Researcher: The target is DNA topoisomerase IV from Flavobacterium, possibly just one domain of it.

Target sequence: MKNISSFILMLLFISCAKSQSIDCKKVHIGNFELNSKVSGKTKIVRTEKYQFETNEFMNVKSRYDIVWIDDCHYELRNRKLLSGTDKYNGEPTDIFKIEIVKIEGSKIFVKTSANFAKEVYDGEIDIVK

Starting antibody Fv, each chain numbered sequentially: VH: EVQLQQSGAELVRPGSSVKISCKGSGYDFLSNLMNWVKQRPGQGLEWIGQIVPSSGITNYNGKFKGKATLTADKSSSTAYMQLSSLTSEDSAVYFCASLHHTIFTYEIFWGQGTSVTVSS VL: DIVLTQSPASLTVSLGQRATISCRASESVYDQGIDYLHWYQQKPGQPPKLLIYRASRLDSGIPARFSGSGSRTDFTLTINPVEADDVATYYCQQNFLRRWTFGGGTKLEIK

Modeller: Every structure and change in binding here is computed, not measured.

Researcher: My claim is that mutating heavy phenylalanine 104 to tyrosine leaves binding about the same. True or false?

Modeller: False; predicted binding is far worse. Phe104, in CDR-H3, nestles among the target's Phe96, Thr112, Ser113, Ala114, Phe116, Ala117 and Tyr121. With tyrosine, no reliable complex emerges. This largely nonpolar pocket probably cannot accommodate the added hydroxyl.

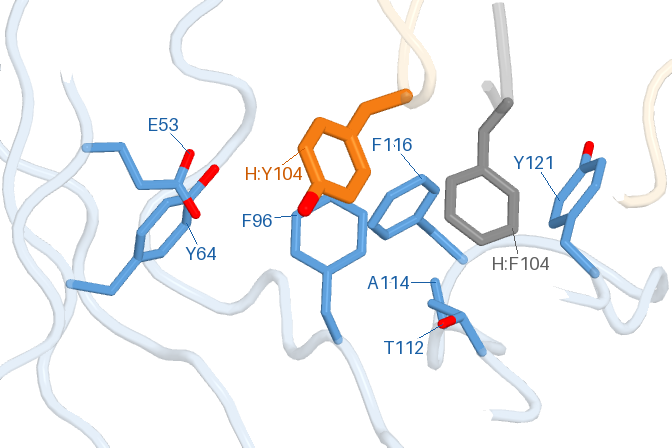
Heavy phenylalanine 104 to tyrosine near target Phe96, Phe116 and Tyr121, with the old side chain gray, the new orange and the target blue. Here and below, any dashes link polar atoms that lie close in one sampled model; a bond that most other predictions lack is treated as absent in the text.

Researcher: Will the target be bound less tightly after heavy threonine 102 to isoleucine and light isoleucine 34 to valine?

Modeller: Yes, much less tightly, the prediction says. Heavy Thr102 grazes target Val38 and Asn89, whereas isoleucine grazes Tyr88. Light Val34 still rests on target Tyr121, but the antibody shifts and light Gln32 leaves target Asp122. Either mutation could be responsible.

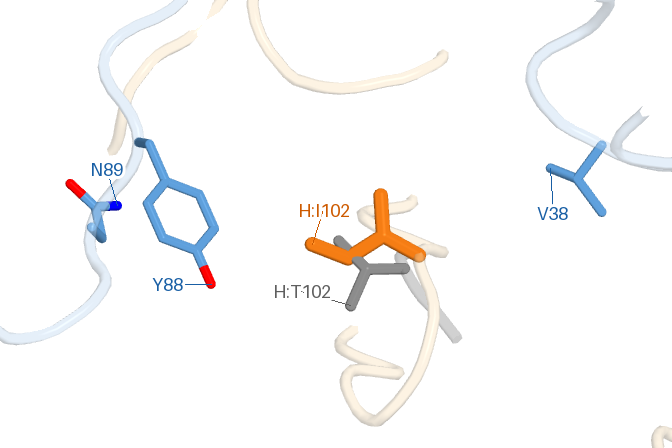
Heavy threonine 102 to isoleucine, with target Val38, Tyr88 and Asn89.

Researcher: Does light leucine 97 to asparagine sacrifice binding strength?

Modeller: No, predicted strength improves, and this variant becomes the parent. The contacts don't explain why: in CDR-L3, leucine lies against target Lys37, asparagine only brushes it, and light Asp31 loses its salt bridge to that lysine.

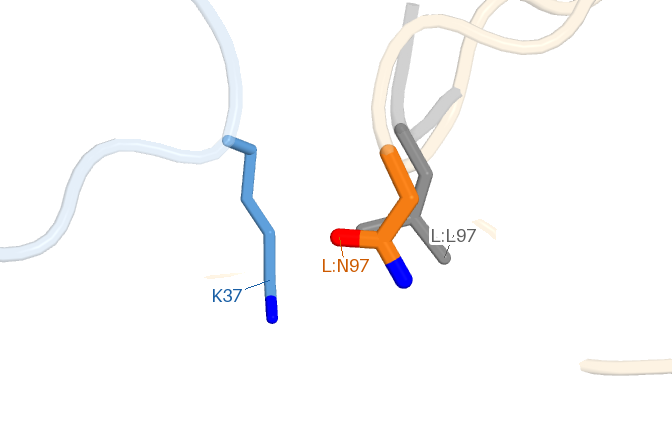
Light leucine 97 to asparagine, with target Lys37.

Researcher: Say whether heavy histidine 101 to aspartate with light arginine 98 to tyrosine hurts or helps.

Modeller: The pair is predicted to help, giving a new parent. Heavy 101 touches target Val38 either way. Light Arg98 already contacts target Ser36, Val38 and Phe57; tyrosine also covers Lys37, Ser39 and Gly40, adding hydrogen bonds to the Lys37 and Gly40 backbone. Light Asn97 and Gln32 gain bonds to the target backbone too. A ring lying along this loop plausibly helps, though the aspartate may contribute.

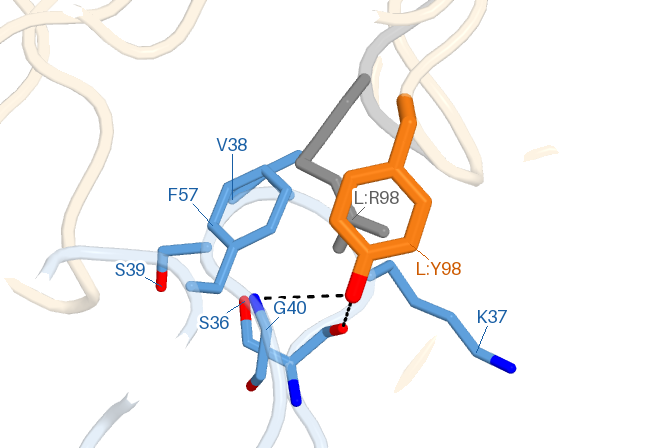
Light arginine 98 to tyrosine, with target Ser36 through Gly40 and Phe57.

Researcher: Can I order light asparagine 97 to tyrosine without worrying about losing binding?

Modeller: No, binding is expected to drop. Tyrosine keeps the backbone bond to target Lys37 and adds packing there, but neighbouring light Tyr98 loses its Ser36 bond and its packing on Lys37 and Val38. Since leucine also trails asparagine, I infer that a small polar residue suits position 97.

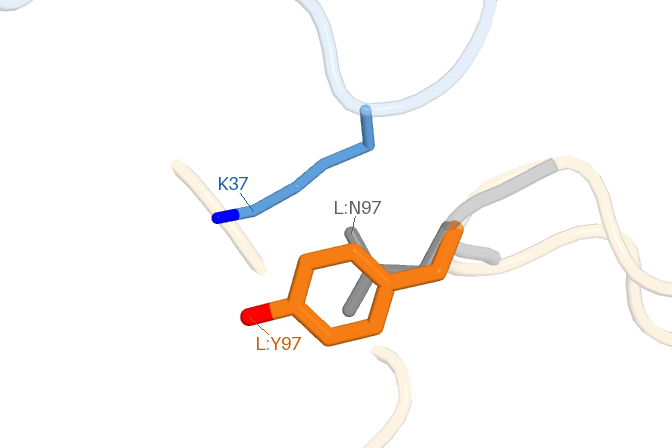
Light asparagine 97 to tyrosine, with target Lys37.

Researcher: True or false: the variant with heavy phenylalanine 104 to proline and light asparagine 97 to glutamine binds about as well as the parent?

Modeller: False; it is modelled as binding worse. Proline retains target Phe116, Ala117 and Tyr121 but misses the rest of the pocket. Glutamine keeps the backbone bond to target Lys37, while light Tyr98 again loses its Ser36 bond. Both mutations may cost something.

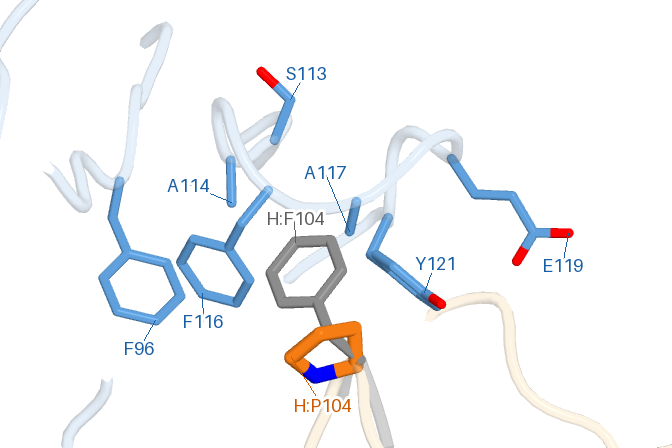
Heavy phenylalanine 104 to proline, with target Phe96, Phe116, Ala117 and Tyr121.

Researcher: Take heavy leucine 30 to glutamate, aspartate 101 to glutamate and isoleucine 103 to lysine, plus light aspartate 31 to arginine. Is the target bound less tightly?

Modeller: Yes, far less in the prediction, which finds no dependable arrangement. In the parent, heavy Ile103 sits on target Thr112 and Tyr121, and light Asp31 on target Lys37. Charging a hydrophobic contact or placing arginine beside lysine could be costly, but the four mutations can't be separated.

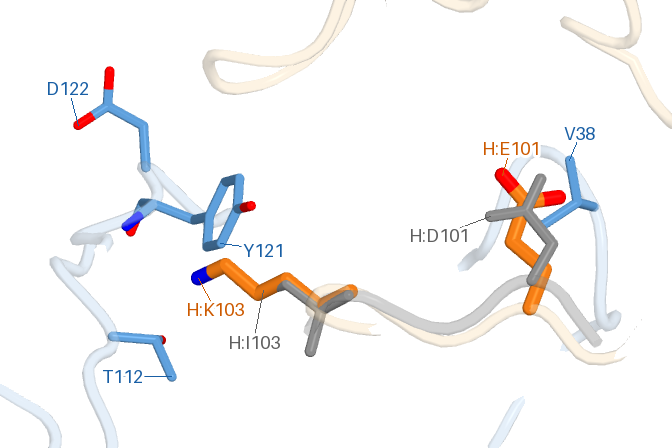
Heavy isoleucine 103 to lysine and aspartate 101 to glutamate, overlaid on the parent's pose, with target Val38, Thr112 and Tyr121.

Researcher: Does light tyrosine 98 to phenylalanine give up any strength?

Modeller: No, computed strength is about preserved, and the parent keeps tyrosine. The hydrogen bonds to target Ser36 and Gly40 disappear, but the ring still covers Lys37, Val38, Gly40 and Phe57, and the backbone bond to Lys37 survives. The hydroxyl therefore seems dispensable.

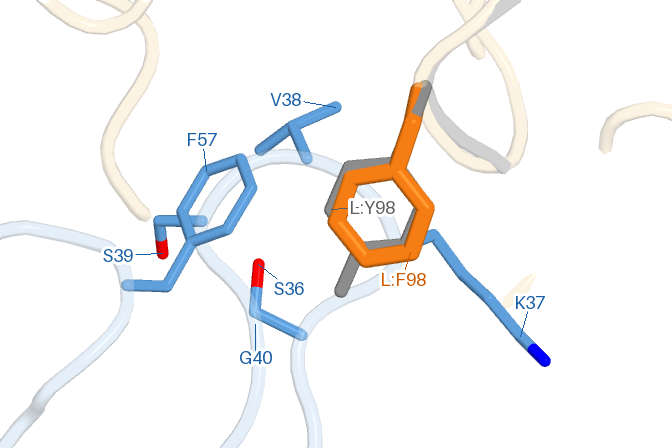
Light tyrosine 98 to phenylalanine, with target Ser36 through Gly40 and Phe57.

Researcher: Do light aspartate 31 to isoleucine and light tyrosine 98 to glycine hurt or help?

Modeller: They hurt predicted binding. Isoleucine hardly reaches target Lys37, which the aspartate lay against. Glycine gives up the ring's coverage of the target loop and Phe57, and light Asn97 loses its backbone bond. That fits a need for the ring, although position 31 shares the suspicion.

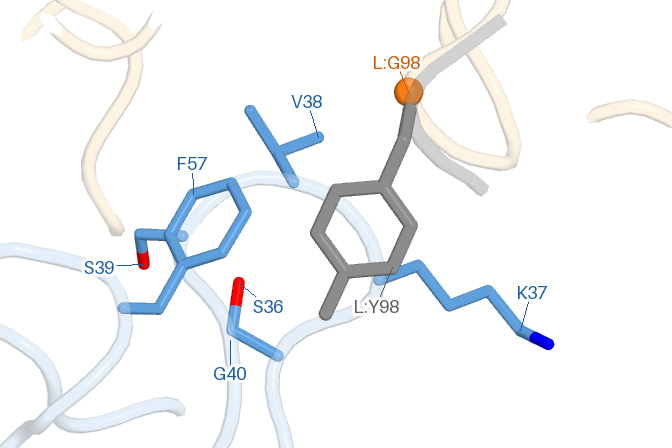
Light tyrosine 98 to glycine, with target Ser36 through Gly40 and Phe57.

Researcher: Is heavy phenylalanine 104 to leucine safe to order?

Modeller: No, expect a large drop in binding. Leucine keeps target Phe96, Phe116 and Tyr121 but loses Thr112, Ser113, Ala114 and Ala117. A new salt bridge from heavy Glu107 to target Lys87 doesn't compensate. Hydrophobicity alone seems insufficient; the pocket apparently needs phenylalanine's shape.

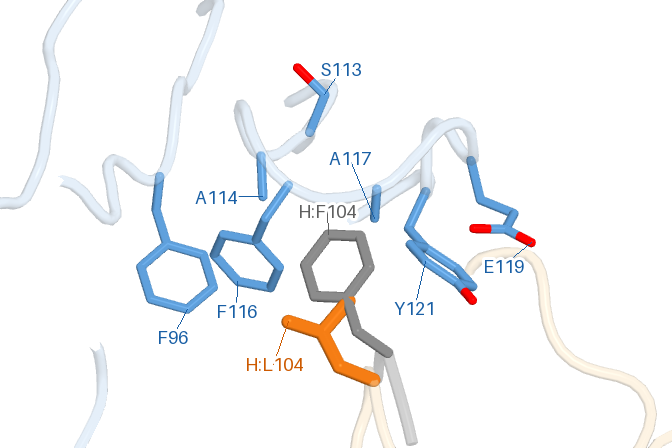
Heavy phenylalanine 104 to leucine, with target Phe96, Ala114, Phe116 and Tyr121.

Researcher: I claim that heavy isoleucine 57 to leucine with light aspartate 31 to leucine binds about like the parent. True or false?

Modeller: False; the prediction is weaker binding. The leucines keep their respective partners, target Phe57 and Lys37, but light Tyr36 loses Lys37 and light Gln32 its bond to the target's Glu124 backbone. Both losses also accompanied isoleucine at light 31, so removing that aspartate may unsettle CDR-L1.

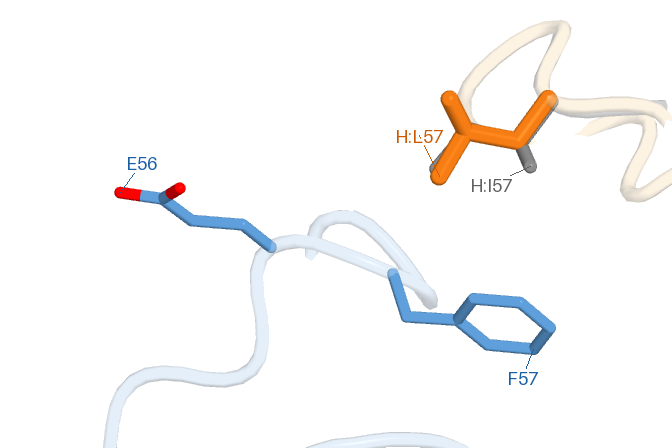
Heavy isoleucine 57 to leucine, with target Glu56 and Phe57.

Researcher: Will binding loosen after heavy glycine 26 to glutamine and serine 54 to asparagine, with light tyrosine 36 to phenylalanine and asparagine 95 to aspartate?

Modeller: Yes, greatly, as modelled. Heavy 26 loses its backbone hydrogen bond to target Tyr88. Heavy Asn54 keeps serine's bonds to target Met58 and Asn59 and adds another, while both light positions keep their contacts. These changes don't readily explain so large a fall.

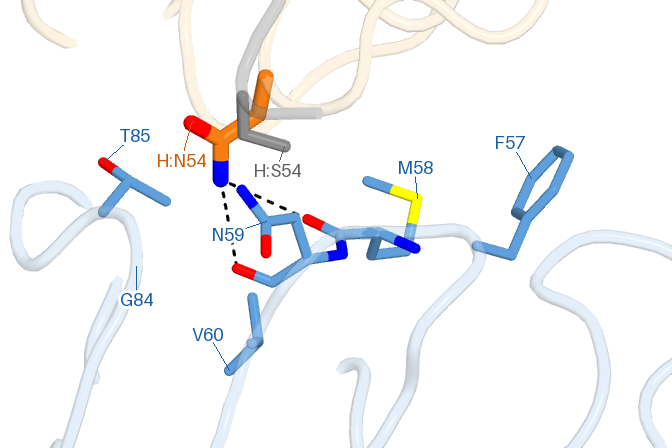
Heavy serine 54 to asparagine, with target Phe57, Met58 and Asn59.

Researcher: Do heavy glycine 26 to lysine and heavy leucine 33 to histidine sacrifice strength?

Modeller: Yes, predicted strength falls. Position 26 again loses target Tyr88, perhaps because that bond needs glycine's flexibility. His33 trades leucine's packing on target Met58 for packing and a hydrogen bond at Phe57, while light Tyr98 lets go of target Ser39 and Gly40. Neither mutation is isolated.

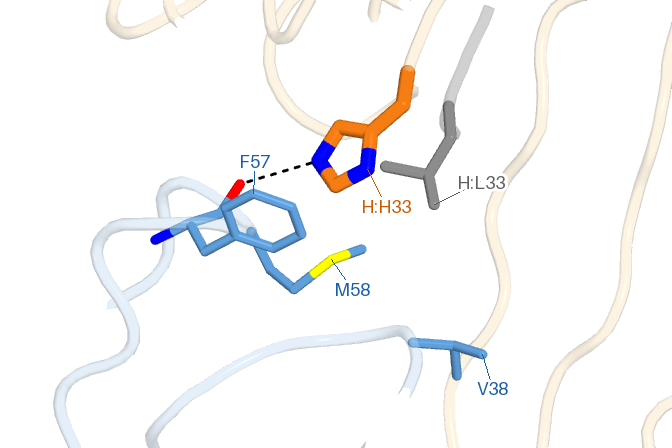
Heavy leucine 33 to histidine, with target Val38, Phe57 and Met58.

Researcher: Consider heavy tyrosine 27 to arginine, with light tyrosine 36 to histidine, arginine 57 to lysine and tyrosine 98 to phenylalanine. Hurt or help?

Modeller: They help in the prediction, and this becomes the parent. Heavy Tyr27 only skimmed target Tyr88; arginine lies against Lys87, which gains a salt bridge from heavy Asp28 and a backbone bond from heavy Ser31. Light His36 keeps target Val38 but drops Lys37. Light Lys57 keeps the salt bridge to target Glu119 but loses a bond to Tyr121. Phe98 still covers the loop and was neutral alone, so the gain probably involves the other three.

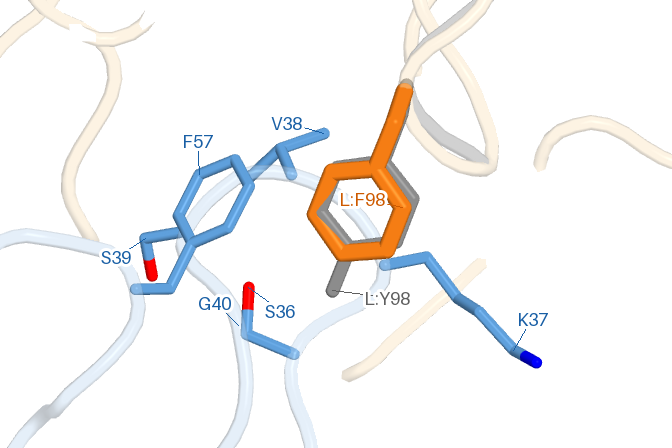
Light tyrosine 98 to phenylalanine, with target Ser36 through Gly40 and Phe57.

Researcher: Can I order heavy asparagine 59 to aspartate without risking binding?

Modeller: No, the predicted binding drops. This CDR-H2 residue loses only a faint touch on target Phe57, and light Gly33 loses a backbone bond to target Asp122. The added charge may be unwelcome, but the contacts leave the cause unclear.

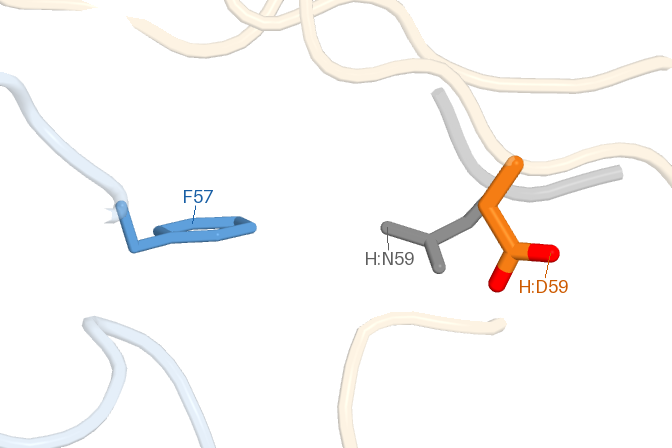
Heavy asparagine 59 to aspartate, with target Phe57.

Researcher: True or false: heavy serine 54 to alanine, histidine 100 to asparagine, isoleucine 103 to proline and glutamate 107 to lysine together leave binding about equal?

Modeller: False; computed binding is much worse. Ala54 has no hydroxyl to bond with the target's Met58 backbone, Asn100 leaves target Tyr88, and Pro103 loses target Thr112. Lys107 forfeits glutamate's bond to Tyr88 and salt bridge to target Lys87, whose charge may now repel it. The blame can't be divided.

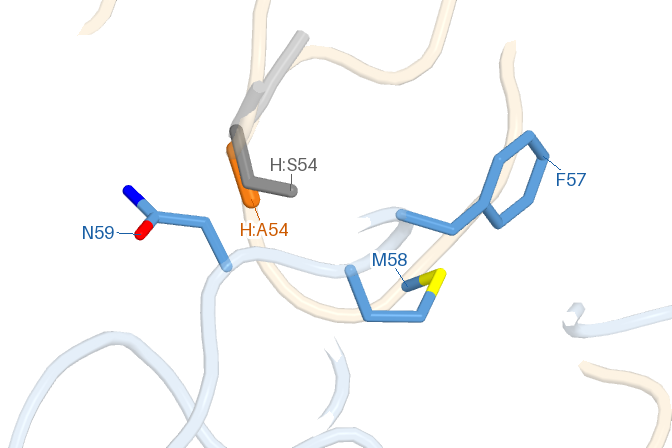
Heavy serine 54 to alanine, with target Phe57, Met58 and Asn59.

Researcher: Is the target held less tightly after heavy leucine 30 to asparagine, serine 54 to isoleucine and aspartate 101 to leucine, plus light aspartate 31 to tyrosine?

Modeller: Yes, far less tightly by prediction. Heavy 30 and 101 keep target Thr85 and Val38. Heavy Ile54 replaces hydrogen bonds to target Met58 and Asn59 with packing, light Tyr31 likewise loses the bond to target Lys37, and heavy Asp28 loses its salt bridge. Added packing may be a poor substitute for these polar contacts.

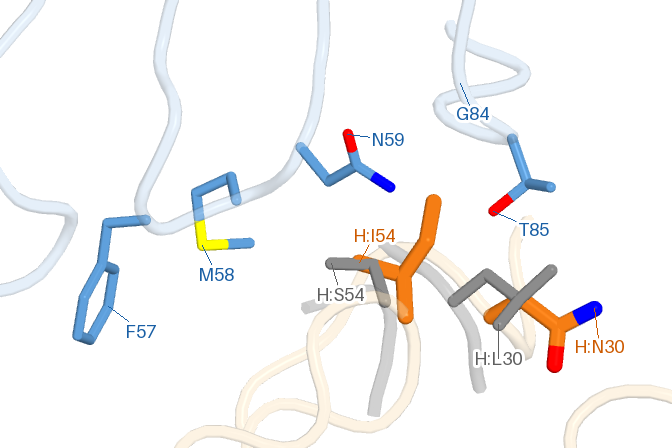
Heavy serine 54 to isoleucine and leucine 30 to asparagine, with target Met58, Asn59, Gly84 and Thr85.

Researcher: Which design comes out best, and what does this target want?

Modeller: The current parent, predicted to bind far better than the start. It carries heavy Arg27 and Asp101, and light His36, Lys57, Asn97 and Phe98.

Its sequence: VH: EVQLQQSGAELVRPGSSVKISCKGSGRDFLSNLMNWVKQRPGQGLEWIGQIVPSSGITNYNGKFKGKATLTADKSSSTAYMQLSSLTSEDSAVYFCASLHDTIFTYEIFWGQGTSVTVSS VL: DIVLTQSPASLTVSLGQRATISCRASESVYDQGIDHLHWYQQKPGQPPKLLIYRASKLDSGIPARFSGSGSRTDFTLTINPVEADDVATYYCQQNFNFRWTFGGGTKLEIK

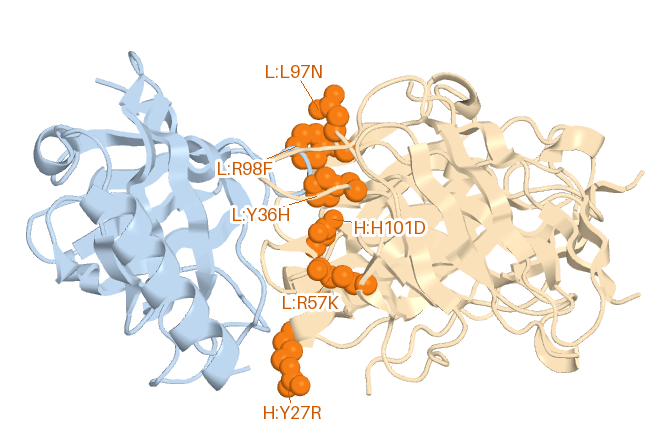
The final complex, with the target pale blue, the antibody pale orange and side chains differing from the start as orange spheres.

Modeller: The predictions most clearly favor phenylalanine at heavy 104, filling the target pocket lined by Phe96, Phe116 and Tyr121. They also favor a small polar residue at light 97 and an aromatic ring at light 98, along the target's Lys37 to Gly40 loop.

Less certainly, since the evidence comes from combined mutations, they favor hydrophobic heavy Leu33, Ile57 and Ile103 against target Phe57, Met58 and Tyr121, and heavy Ser54 bonding to the target backbone. Complementary charges complete the modelled interface: heavy Asp28 and Glu107 at target Lys87, light Asp31 beside target Lys37, and light Lys57 at target Glu119.

They disfavor tyrosine or leucine at heavy 104, bulk at light 97 and aspartate at heavy 59, and suggest caution about replacing heavy Gly26 or trading hydrogen bonds for packing.